Side-chain swaps in a minibinder against a nucleotidyl transferase domain protein

The starting design is a 63-residue minibinder that sets a helix against the target's helices and pairs its third strand with a target strand. The target is a polymerase nucleotidyl transferase domain-containing protein from the FCB group of bacteria. None of these binders has been made or tested; their structures and binding effects are all predictions.

Target sequence: MDPRASIRPVLDRMVQRLADEYAPERIVLFGSHAAGTADADSDIDLLIVKDTSERFLDRWTTVQRLLTGLHFSIPVETLHFSIPVETIVLTPTEVETRIESGDAFLHTILDQGEILYES

Starting binder sequence: QKRVKFELEVYDGGKRFVFSAEIEVENFEAEFDRFMREVQAYLAERFEEDEPVRIRMRIIEQD

Predicted starting complex, target first:
């Protein structure tokens, strides 16, 4: 068993679904998968940058509906969706504001994360 | 008829909320929308808007 069996097919499908149906400005992979330190149980961690007037929880609800719906539409043998997915959805202005105020967490994501999608 | 169980963890500045649901796959969109409306209503009284919310979701399959 290859513990590094790629999450890339799952990531590609998630990115395609979000690009097609949410149209974010950017999707950034962060956390252990982006750092190359992930194991079989590691979360998929995504920052989604979307210019929107939606309230914070409404953005998340939209994203989670799309990602959970994707789980039910792919073959059963695809176990990658049993891996927890953590999402953060911010507007470009919120990203800029938090960076200017010294948000170390967001600095790390933008500095060390992997850009999966950029419109 | 197929049902799946999932957990939703919401983190807001040190506060942790955990929700779970069991949803019929064939009715996924309607049941998920209803579940999320209940979560949002619950959080609206307890949520602080100033901090980024980290939301973690895991699907636990049922046979």
């Amino acid at each position: 068993m290859d513990p590094r069996a790629s999450i890339r097919p799952v990531l590609d499908r998630m990115v395609q679904r979000l690009a097609d149906e949410y149209a974010p400005e950017r999707i950034v992979l962060f956390g252990s998968h982006a750092a190359g330190t992930a194991d079989a149980d590691s979360d998929i961690d995504l920052l989604i940058v979307k210019d929107t007037s939606e309230r914070f929880l409404d953005r998340w609800t939209t994203v989670q509906r799309l990602l959970t719906g994707l789980h039910f539409s792919i073959p059963v043998e695809t176990l990658h969706f049993s891996i927890p997915v953590e999402t953060i959805v911010l507007t470009p202005t919120e990203v800029e504001t938090r960076i200017e105020s010294g948000d170390a967490f967001l600095h790390t994501i933008l500095d060390q994360g992997e850009i999966l999608y950029e419109s | 008829q197929k049902r799946v169980k999932f957990e939703l963890e919401v983190y807001d500045g040190g506060k942790r909320f955990v929700f779970s649901a069991e949803i019929e796959v064939e009715n996924f969109e309607a049941e998920f929308d209803r579940f999320m409306r209940e979560v949002q209503a619950y959080l609206a009284e307890r949520f602080e808007e100033d901090e980024p919310v980290r939301i973690r979701m895991r699907i636990i399959e049922q046979d």

On the binder's third strand, I55 and M57 make backbone hydrogen bonds with target T87 and V85, while R54 and R56 form salt bridges with target E86 and D43. Along the binder's helix, F32 rests on target Q64 and R65, and M36 on target W60 and T61. Binder L8 and I55 also meet W60, and binder V4, V25 and F28 gather around target F72. Each mutant is built on the best design so far and judged against it, and its swaps carry forward only if it comes out ahead.

What happens with R58Y/I59T, two neighboring swaps on the third strand? The arginine lies against target P84 and the isoleucine against target H71.

Result: The pair is expected to hurt. The mutant cannot be placed on the target with confidence, so there are no new contacts to read, and neither swap can be singled out.

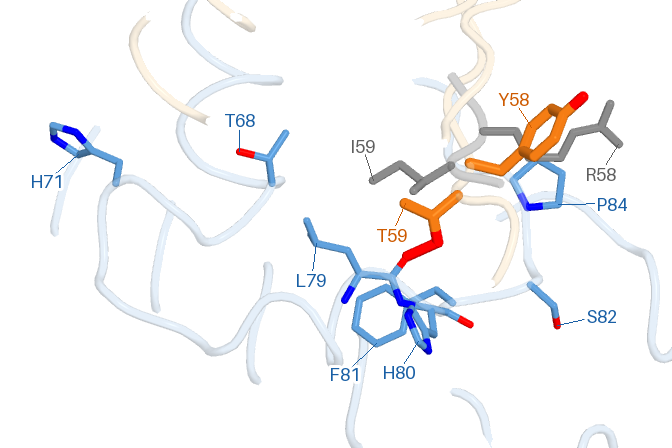
Binder swaps R58Y/I59T near target H71, S82 and P84, with old side chains gray, new ones orange and target residues blue. Here and below, any dashes link polar atoms that lie close in one sampled model; a bond that most other predictions lack is treated as absent in the text.

How does Q40V/E49D fare? In the helix, Q40 touches target L57 and hydrogen-bonds to its backbone and to target D58 and T61. In a loop, E49 forms a salt bridge with target R55.

Result: Predicted binding stays about level, and the starting design stands. V40 still touches L57 and D49 still touches R55, but the hydrogen bonds and salt bridge are gone. Such bonds may bring little net gain where water competes for them.

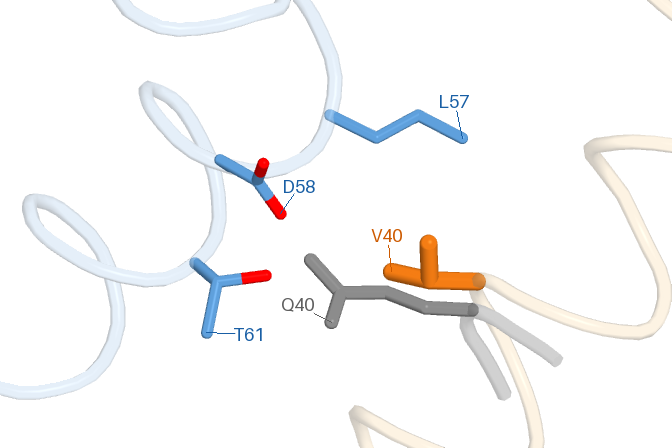
Binder swap Q40V beside target L57, D58 and T61.

What about E51Q/I55L? Loop residue E51 only grazes target R98, while I55 leans on target W60 and pairs with the backbone of target T87.

Result: This mutant is expected to help, and both swaps carry forward. L55 reaches target F56 and L57 as well as W60, though the T87 bond goes, as does the contact of binder P52 with R98. Q51 has no lasting partner. Fuller coverage of the hydrophobic patch is a plausible cause, but the two swaps are not tested apart.

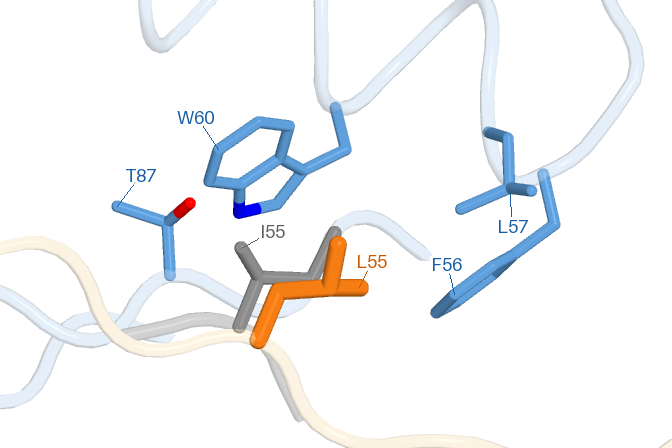
Binder swap I55L among target F56, L57, W60 and T87.

What does F32Y/D33G do in the helix? F32 sits against target T61, Q64 and R65, and D33 makes a salt bridge with that same arginine.

Result: It is expected to hurt badly, and no reliable placement emerges. Glycine cannot form the salt bridge and tends to loosen helices, while tyrosine adds a hydroxyl that needs room and a partner. Either could contribute.

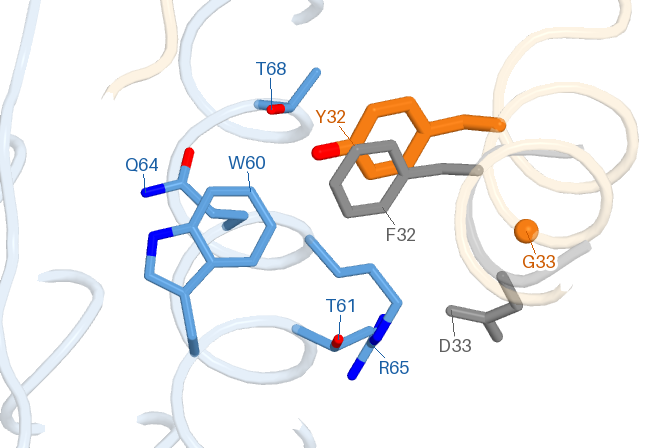
Binder swaps F32Y/D33G facing target T61, Q64, R65 and T68.

Suppose the only swap is M57F: what follows? The methionine touches target W60 and Q64, and its backbone pairs with target V85.

Result: Phenylalanine is expected to help, and it joins the best design so far. It keeps all those contacts. Elsewhere, binder F28 gains target G69 and binder I59 gains target F72, while binder E29 leaves target R65. The rigid ring probably fills this space better than a flexible methionine.

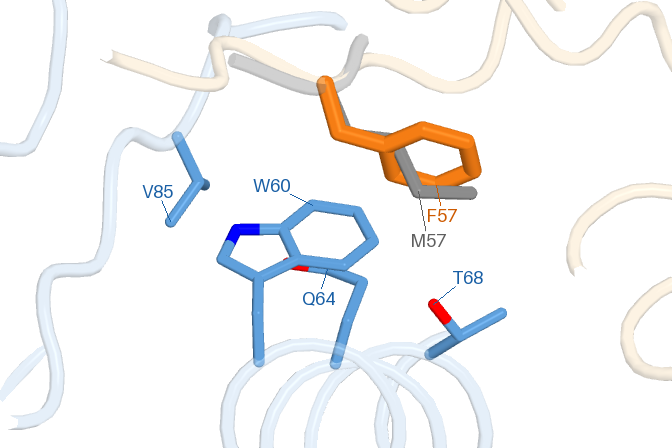
Binder swap M57F with target W60, Q64, T68 and V85.

How does the strand respond to L55D/R56E? L55 covers target F56, L57 and W60, while R56 touches target P84 and forms a salt bridge with target D43.

Result: These swaps are expected to hurt severely, leaving the binder without a dependable position. The likely trouble is twofold: a charge lands on a hydrophobic patch, and an acid replaces the partner of acidic D43.

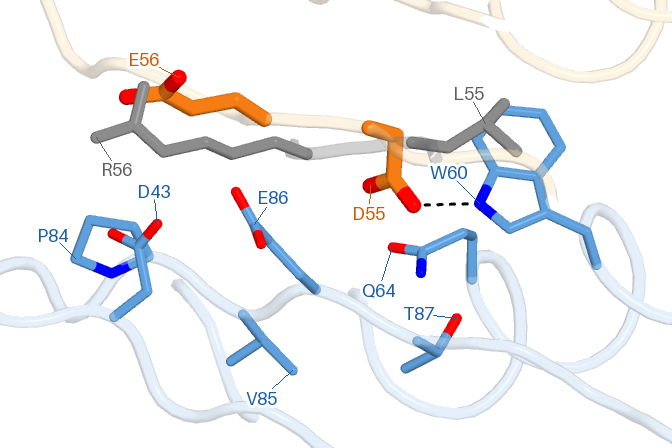
Binder swaps L55D/R56E near target D43, W60, P84 and T87.

What comes of F32H alone? The phenylalanine currently rests on target Q64 and R65.

Result: The swap is expected to hurt a great deal. H32 touches and hydrogen-bonds to target T68, and binder M36 gains target Q64. However, binder V4 and V25 lose target F72, and binder F28 loses target G69. In this setting, the new bond apparently does not repay the lost packing.

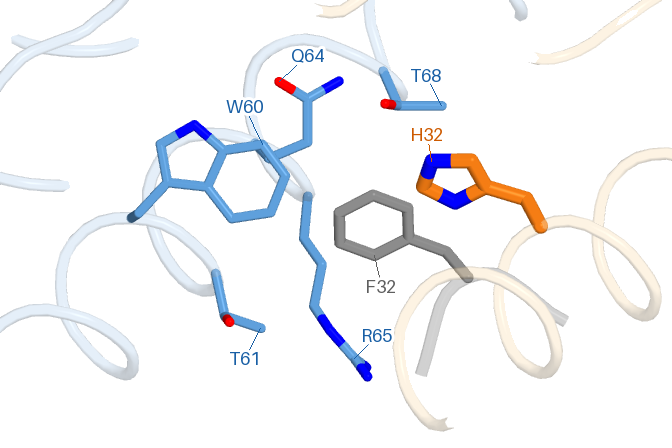
Binder swap F32H beside target Q64, R65 and T68.

Where does F28V/M36L/R58E/I59Q lead? In the helix, F28 covers target T68, G69 and F72, and M36 meets target W60 and T61. On the strand, R58 touches target P84, while I59 contacts target T68, H71 and F72 and makes a backbone hydrogen bond to target S82.

Result: Together they are expected to hurt heavily, and the modelled complex is too uncertain to interpret. Trimming hydrophobic surface from helix and strand at once may be responsible, as may the added acid.

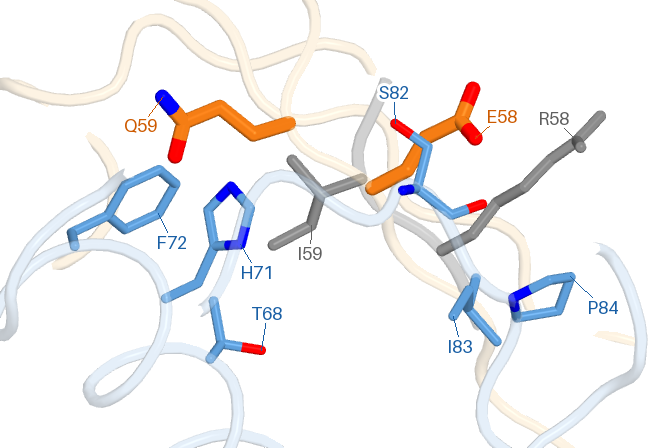
Binder swaps R58E/I59Q, overlaid on the earlier design's pose, near target H71, F72, S82 and P84.

What if the helix carries D33W? The aspartate forms a salt bridge with target R65.

Result: Tryptophan here is expected to hurt sharply. It finds no stable contact with the target, and binder F28 loses target G69, although binder P52 regains target R98. The design seems to trade a charge pair for a large ring with nowhere to settle.

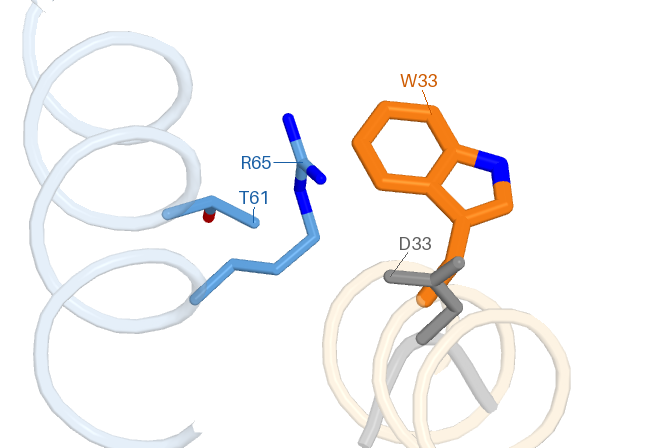
Binder swap D33W near target T61 and R65.

And R58E by itself? The arginine's one contact is with target P84.

Result: The charge reversal is expected to hurt. E58 still touches P84, while binder F28 slips off target G69. These contacts explain little, though an acid may be unwelcome on a strand that runs past target D43 and E86.

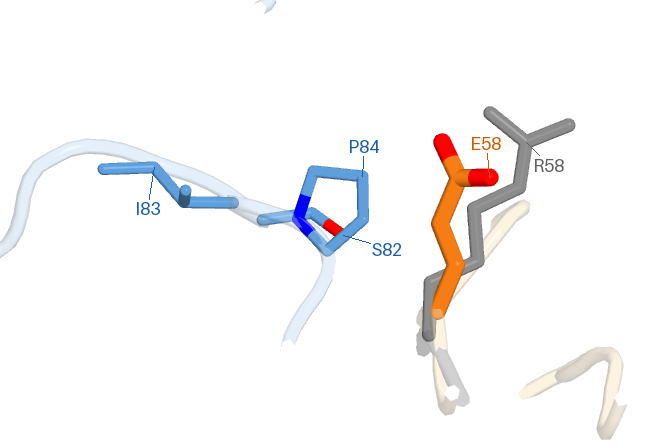
Binder swap R58E alongside target S82, I83 and P84.

How do the swaps in F32H/P52D/F57S add up? F32 lies on target Q64 and R65, and loop residue P52 brushes target R98. F57 contacts target W60 and Q64 and pairs with the backbone of target V85.

Result: The combination is expected to hurt greatly. H32 meets target T68, D52 forms a salt bridge with R98 but sits near target D103, and S57 hydrogen-bonds to Q64 while keeping the V85 pairing. Among other shifts, binder L55 gains a backbone bond to target T87 and binder V4 loses target F72. The new polar links probably cannot replace two phenyl rings.

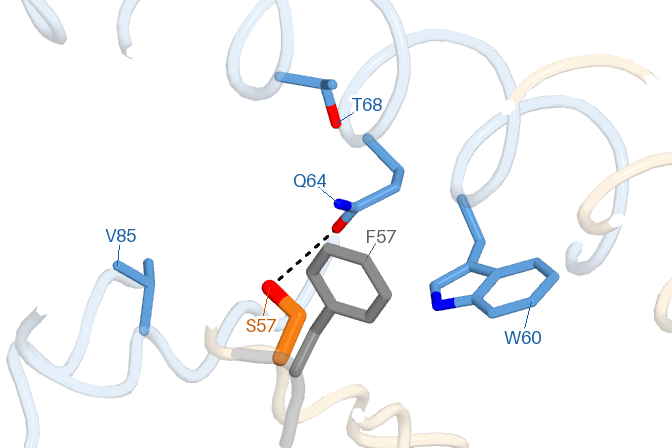
Binder swap F57S with target W60, Q64, T68 and V85.

What would L55F do? The leucine sits against target F56, L57 and W60.

Result: It is expected to hurt considerably. F55 touches the same residues and makes the backbone bond with target T87, and binder I59 gains target F81. Yet binder V4 and V25 leave target F72, and binder F28 leaves target G69. The larger ring may shift the binder enough to loosen the other end of the interface.

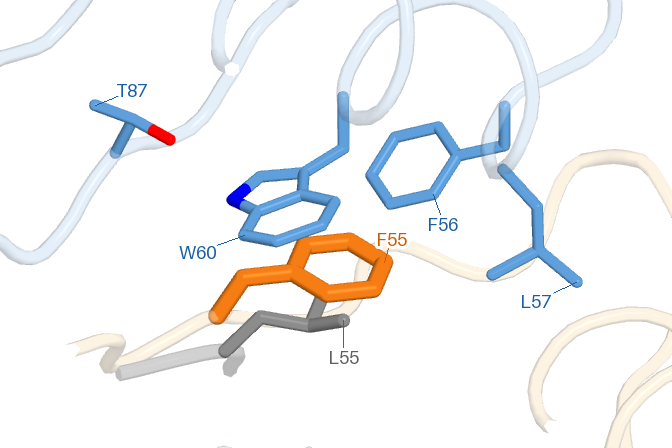
Binder swap L55F among target F56, L57, W60 and T87.

What is the effect of L43R? This helix leucine touches target L57.

Result: Arginine is expected to hurt badly, and the prediction settles on no trustworthy arrangement. A long, charged side chain presumably suits this leucine-to-leucine contact poorly.

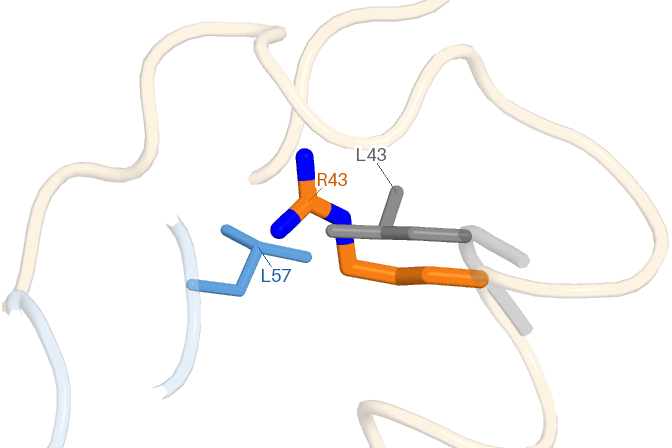
Binder swap L43R next to target L57.

How does E29M/F32H/A44E/V53L turn out? Helix residues E29 and A44 have no persistent target contact, F32 rests on target Q64 and R65, and loop residue V53 skims target F56.

Result: This set is expected to help greatly, and all four swaps are kept. M29 lies on target R65 and F72, while H32 touches target R65 and T68 and hydrogen-bonds to the latter. E44 forms a salt bridge with target R55, despite sitting near target D58, and L53 still only skims F56. The packing lost with F32H alone is lost again, so the new contacts of M29 and E44 may compensate, though no single swap can take the credit. A swap's showing alone need not foretell how a combination fares.

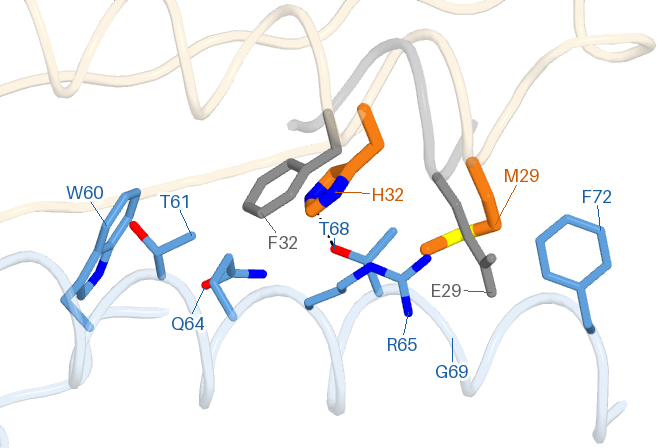
Binder swaps E29M/F32H facing target Q64, R65, T68 and F72.

What changes with I59M? The isoleucine now touches target H71 and F81 and pairs with the backbone of F81.

Result: The swap is expected to make little difference and is not kept. M59 holds both packing contacts, adds target T68 and moves its backbone bond to target S82. Either hydrophobic side chain seems to serve.

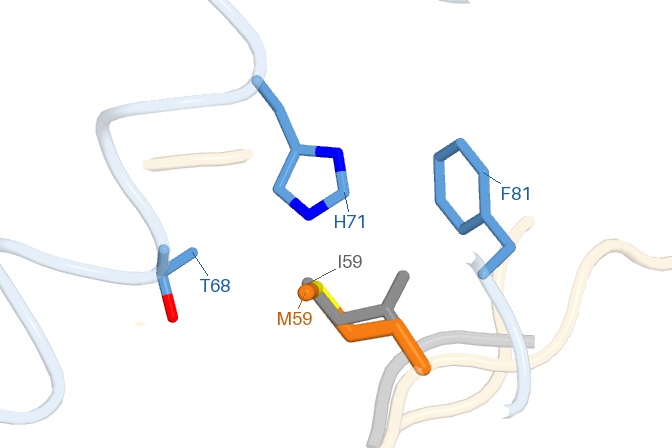
Binder swap I59M near target T68, H71 and F81.

What should we expect from Q40D/L53F/F57W? Q40 touches target L57 and hydrogen-bonds to target D58 and T61, and L53 grazes target F56. F57 meets target Q64 and pairs with target V85.

Result: The mutant is expected to hurt severely. W57 spreads across target W60, Q64, L67, T68 and V85, and F53 settles on F56. But D40 gives up the glutamine's hydrogen bonds and puts a negative charge beside D58, and binder H32 switches its hydrogen bond from T68 to Q64. Repulsion or crowding may outweigh the extra packing.

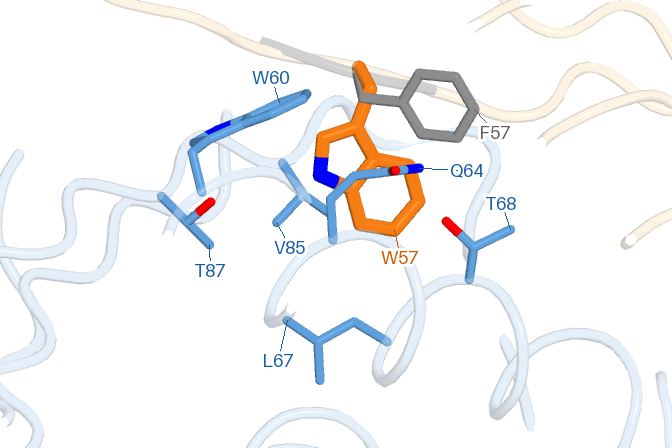
Binder swap F57W with target W60, Q64, L67, T68 and V85.

And what of F28V/E49D/R58Q? F28 covers target T68, H71 and F72. E49 forms a salt bridge with target R55 and hydrogen-bonds to the backbone of target F56, while R58 touches target P84.

Result: The three are expected to help, and they carry forward. V28 touches only F72, but binder V4 and V25 return to that ring and binder M29 gains T68. D49 keeps the F56 bond and touches R55 without the salt bridge. Q58 retains P84 and adds a hydrogen bond to the backbone of target S82. Closer fitting around F72 and the new bond are both possible reasons.

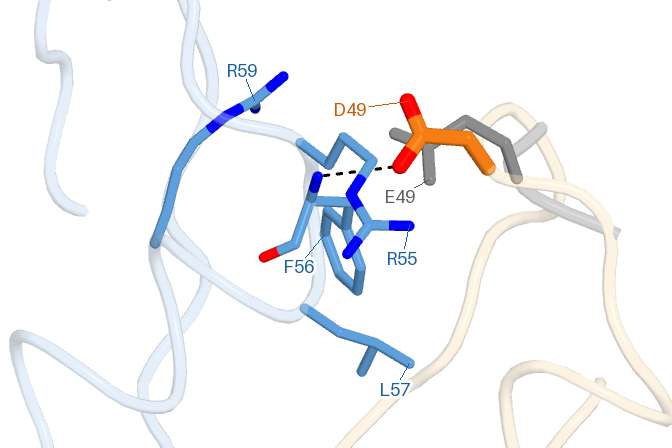
Binder swap E49D near target R55, F56, L57 and R59.

How does F6M/H32N compare? On the first strand, F6 just reaches target T68. H32 contacts target Q64, R65 and T68, with a hydrogen bond to T68.

Result: Predicted binding is essentially unchanged, so neither swap stays. M6 brushes Q64 and T68, and N32 hydrogen-bonds to Q64. Binder L55 regains its backbone bond with target T87, while binder E61 loses target F81. These and other small shifts may cancel.

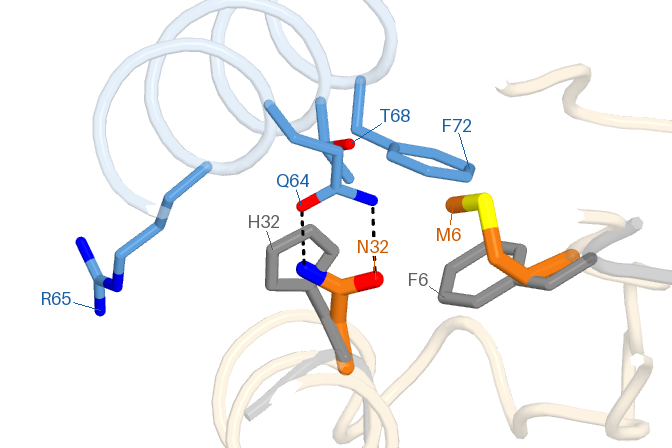
Binder swaps F6M/H32N beside target Q64, R65, T68 and F72.

What does M36L/I59M bring? M36 lies on target W60, T61 and Q64, and I59 on target H71 and F72.

Result: This pair is expected to hurt. L36 keeps the same partners and M59 adds target T68 and F81, but binder V4 loses F72 and binder E61 loses F81. Since I59M alone is neutral in an earlier design, suspicion falls on the branched leucine, though the changed background leaves that uncertain.

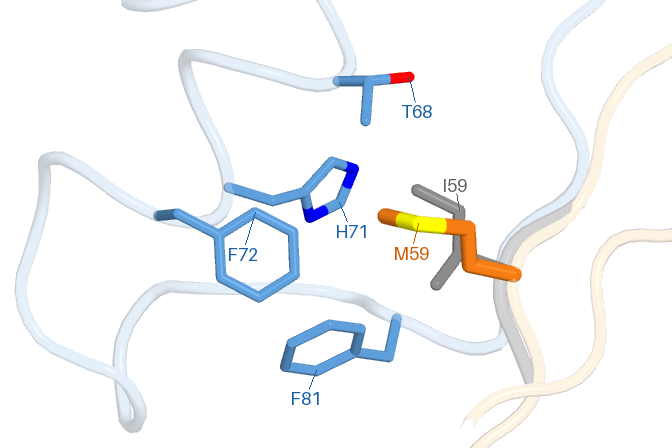
Binder swap I59M among target T68, H71, F72 and F81.

The best design overall carries F28V/E29M/F32H/A44E/E49D/E51Q/V53L/I55L/M57F/R58Q, and it is predicted to bind far better than the starting design, with a confidently modelled interface.

Final binder sequence: QKRVKFELEVYDGGKRFVFSAEIEVENVMAEHDRFMREVQAYLEERFEDDQPLRLRFQIIEQD

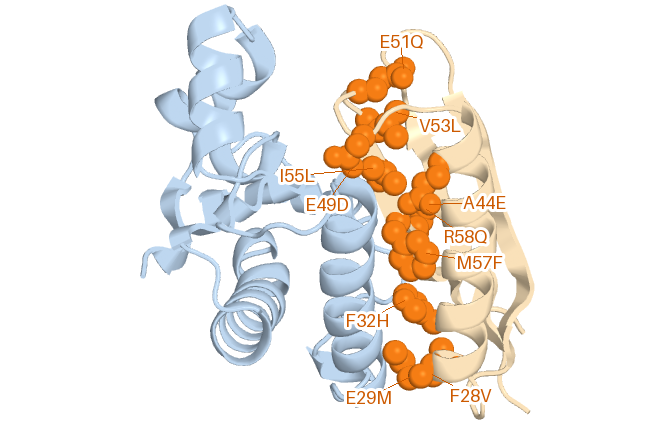
The whole final complex, with the target pale blue, the binder pale orange and side chains that differ from the start as orange spheres.

So what does this target want from a binder? The predictions favor a strand paired with target V85 and bearing hydrophobic side chains of matched size: leucine at binder position 55 for target F56, L57 and W60, phenylalanine at 57 against target Q64, and isoleucine or perhaps methionine at 59 by target H71. Between these, binder R54 and R56 answer target E86 and D43, and a neutral glutamine at 58 reaches target S82.

On the binder's helix, they favor keeping M36 against target W60, L43 against target L57 and D33 opposite target R65. Binder M29, H32 and E44 are supported as part of a group, as is V28, which joins V4 and V25 around target F72. They disfavor phenylalanine at binder position 55, arginine at 43, glutamate at 58, tryptophan at 33 and histidine at 32 without its companions. Acids at 40, 55 or 56, and serine or tryptophan at 57, also look risky, although these appear only alongside other swaps. Throughout, the predictions seem to reward a fit that holds across the whole interface more than extra contacts at any one position.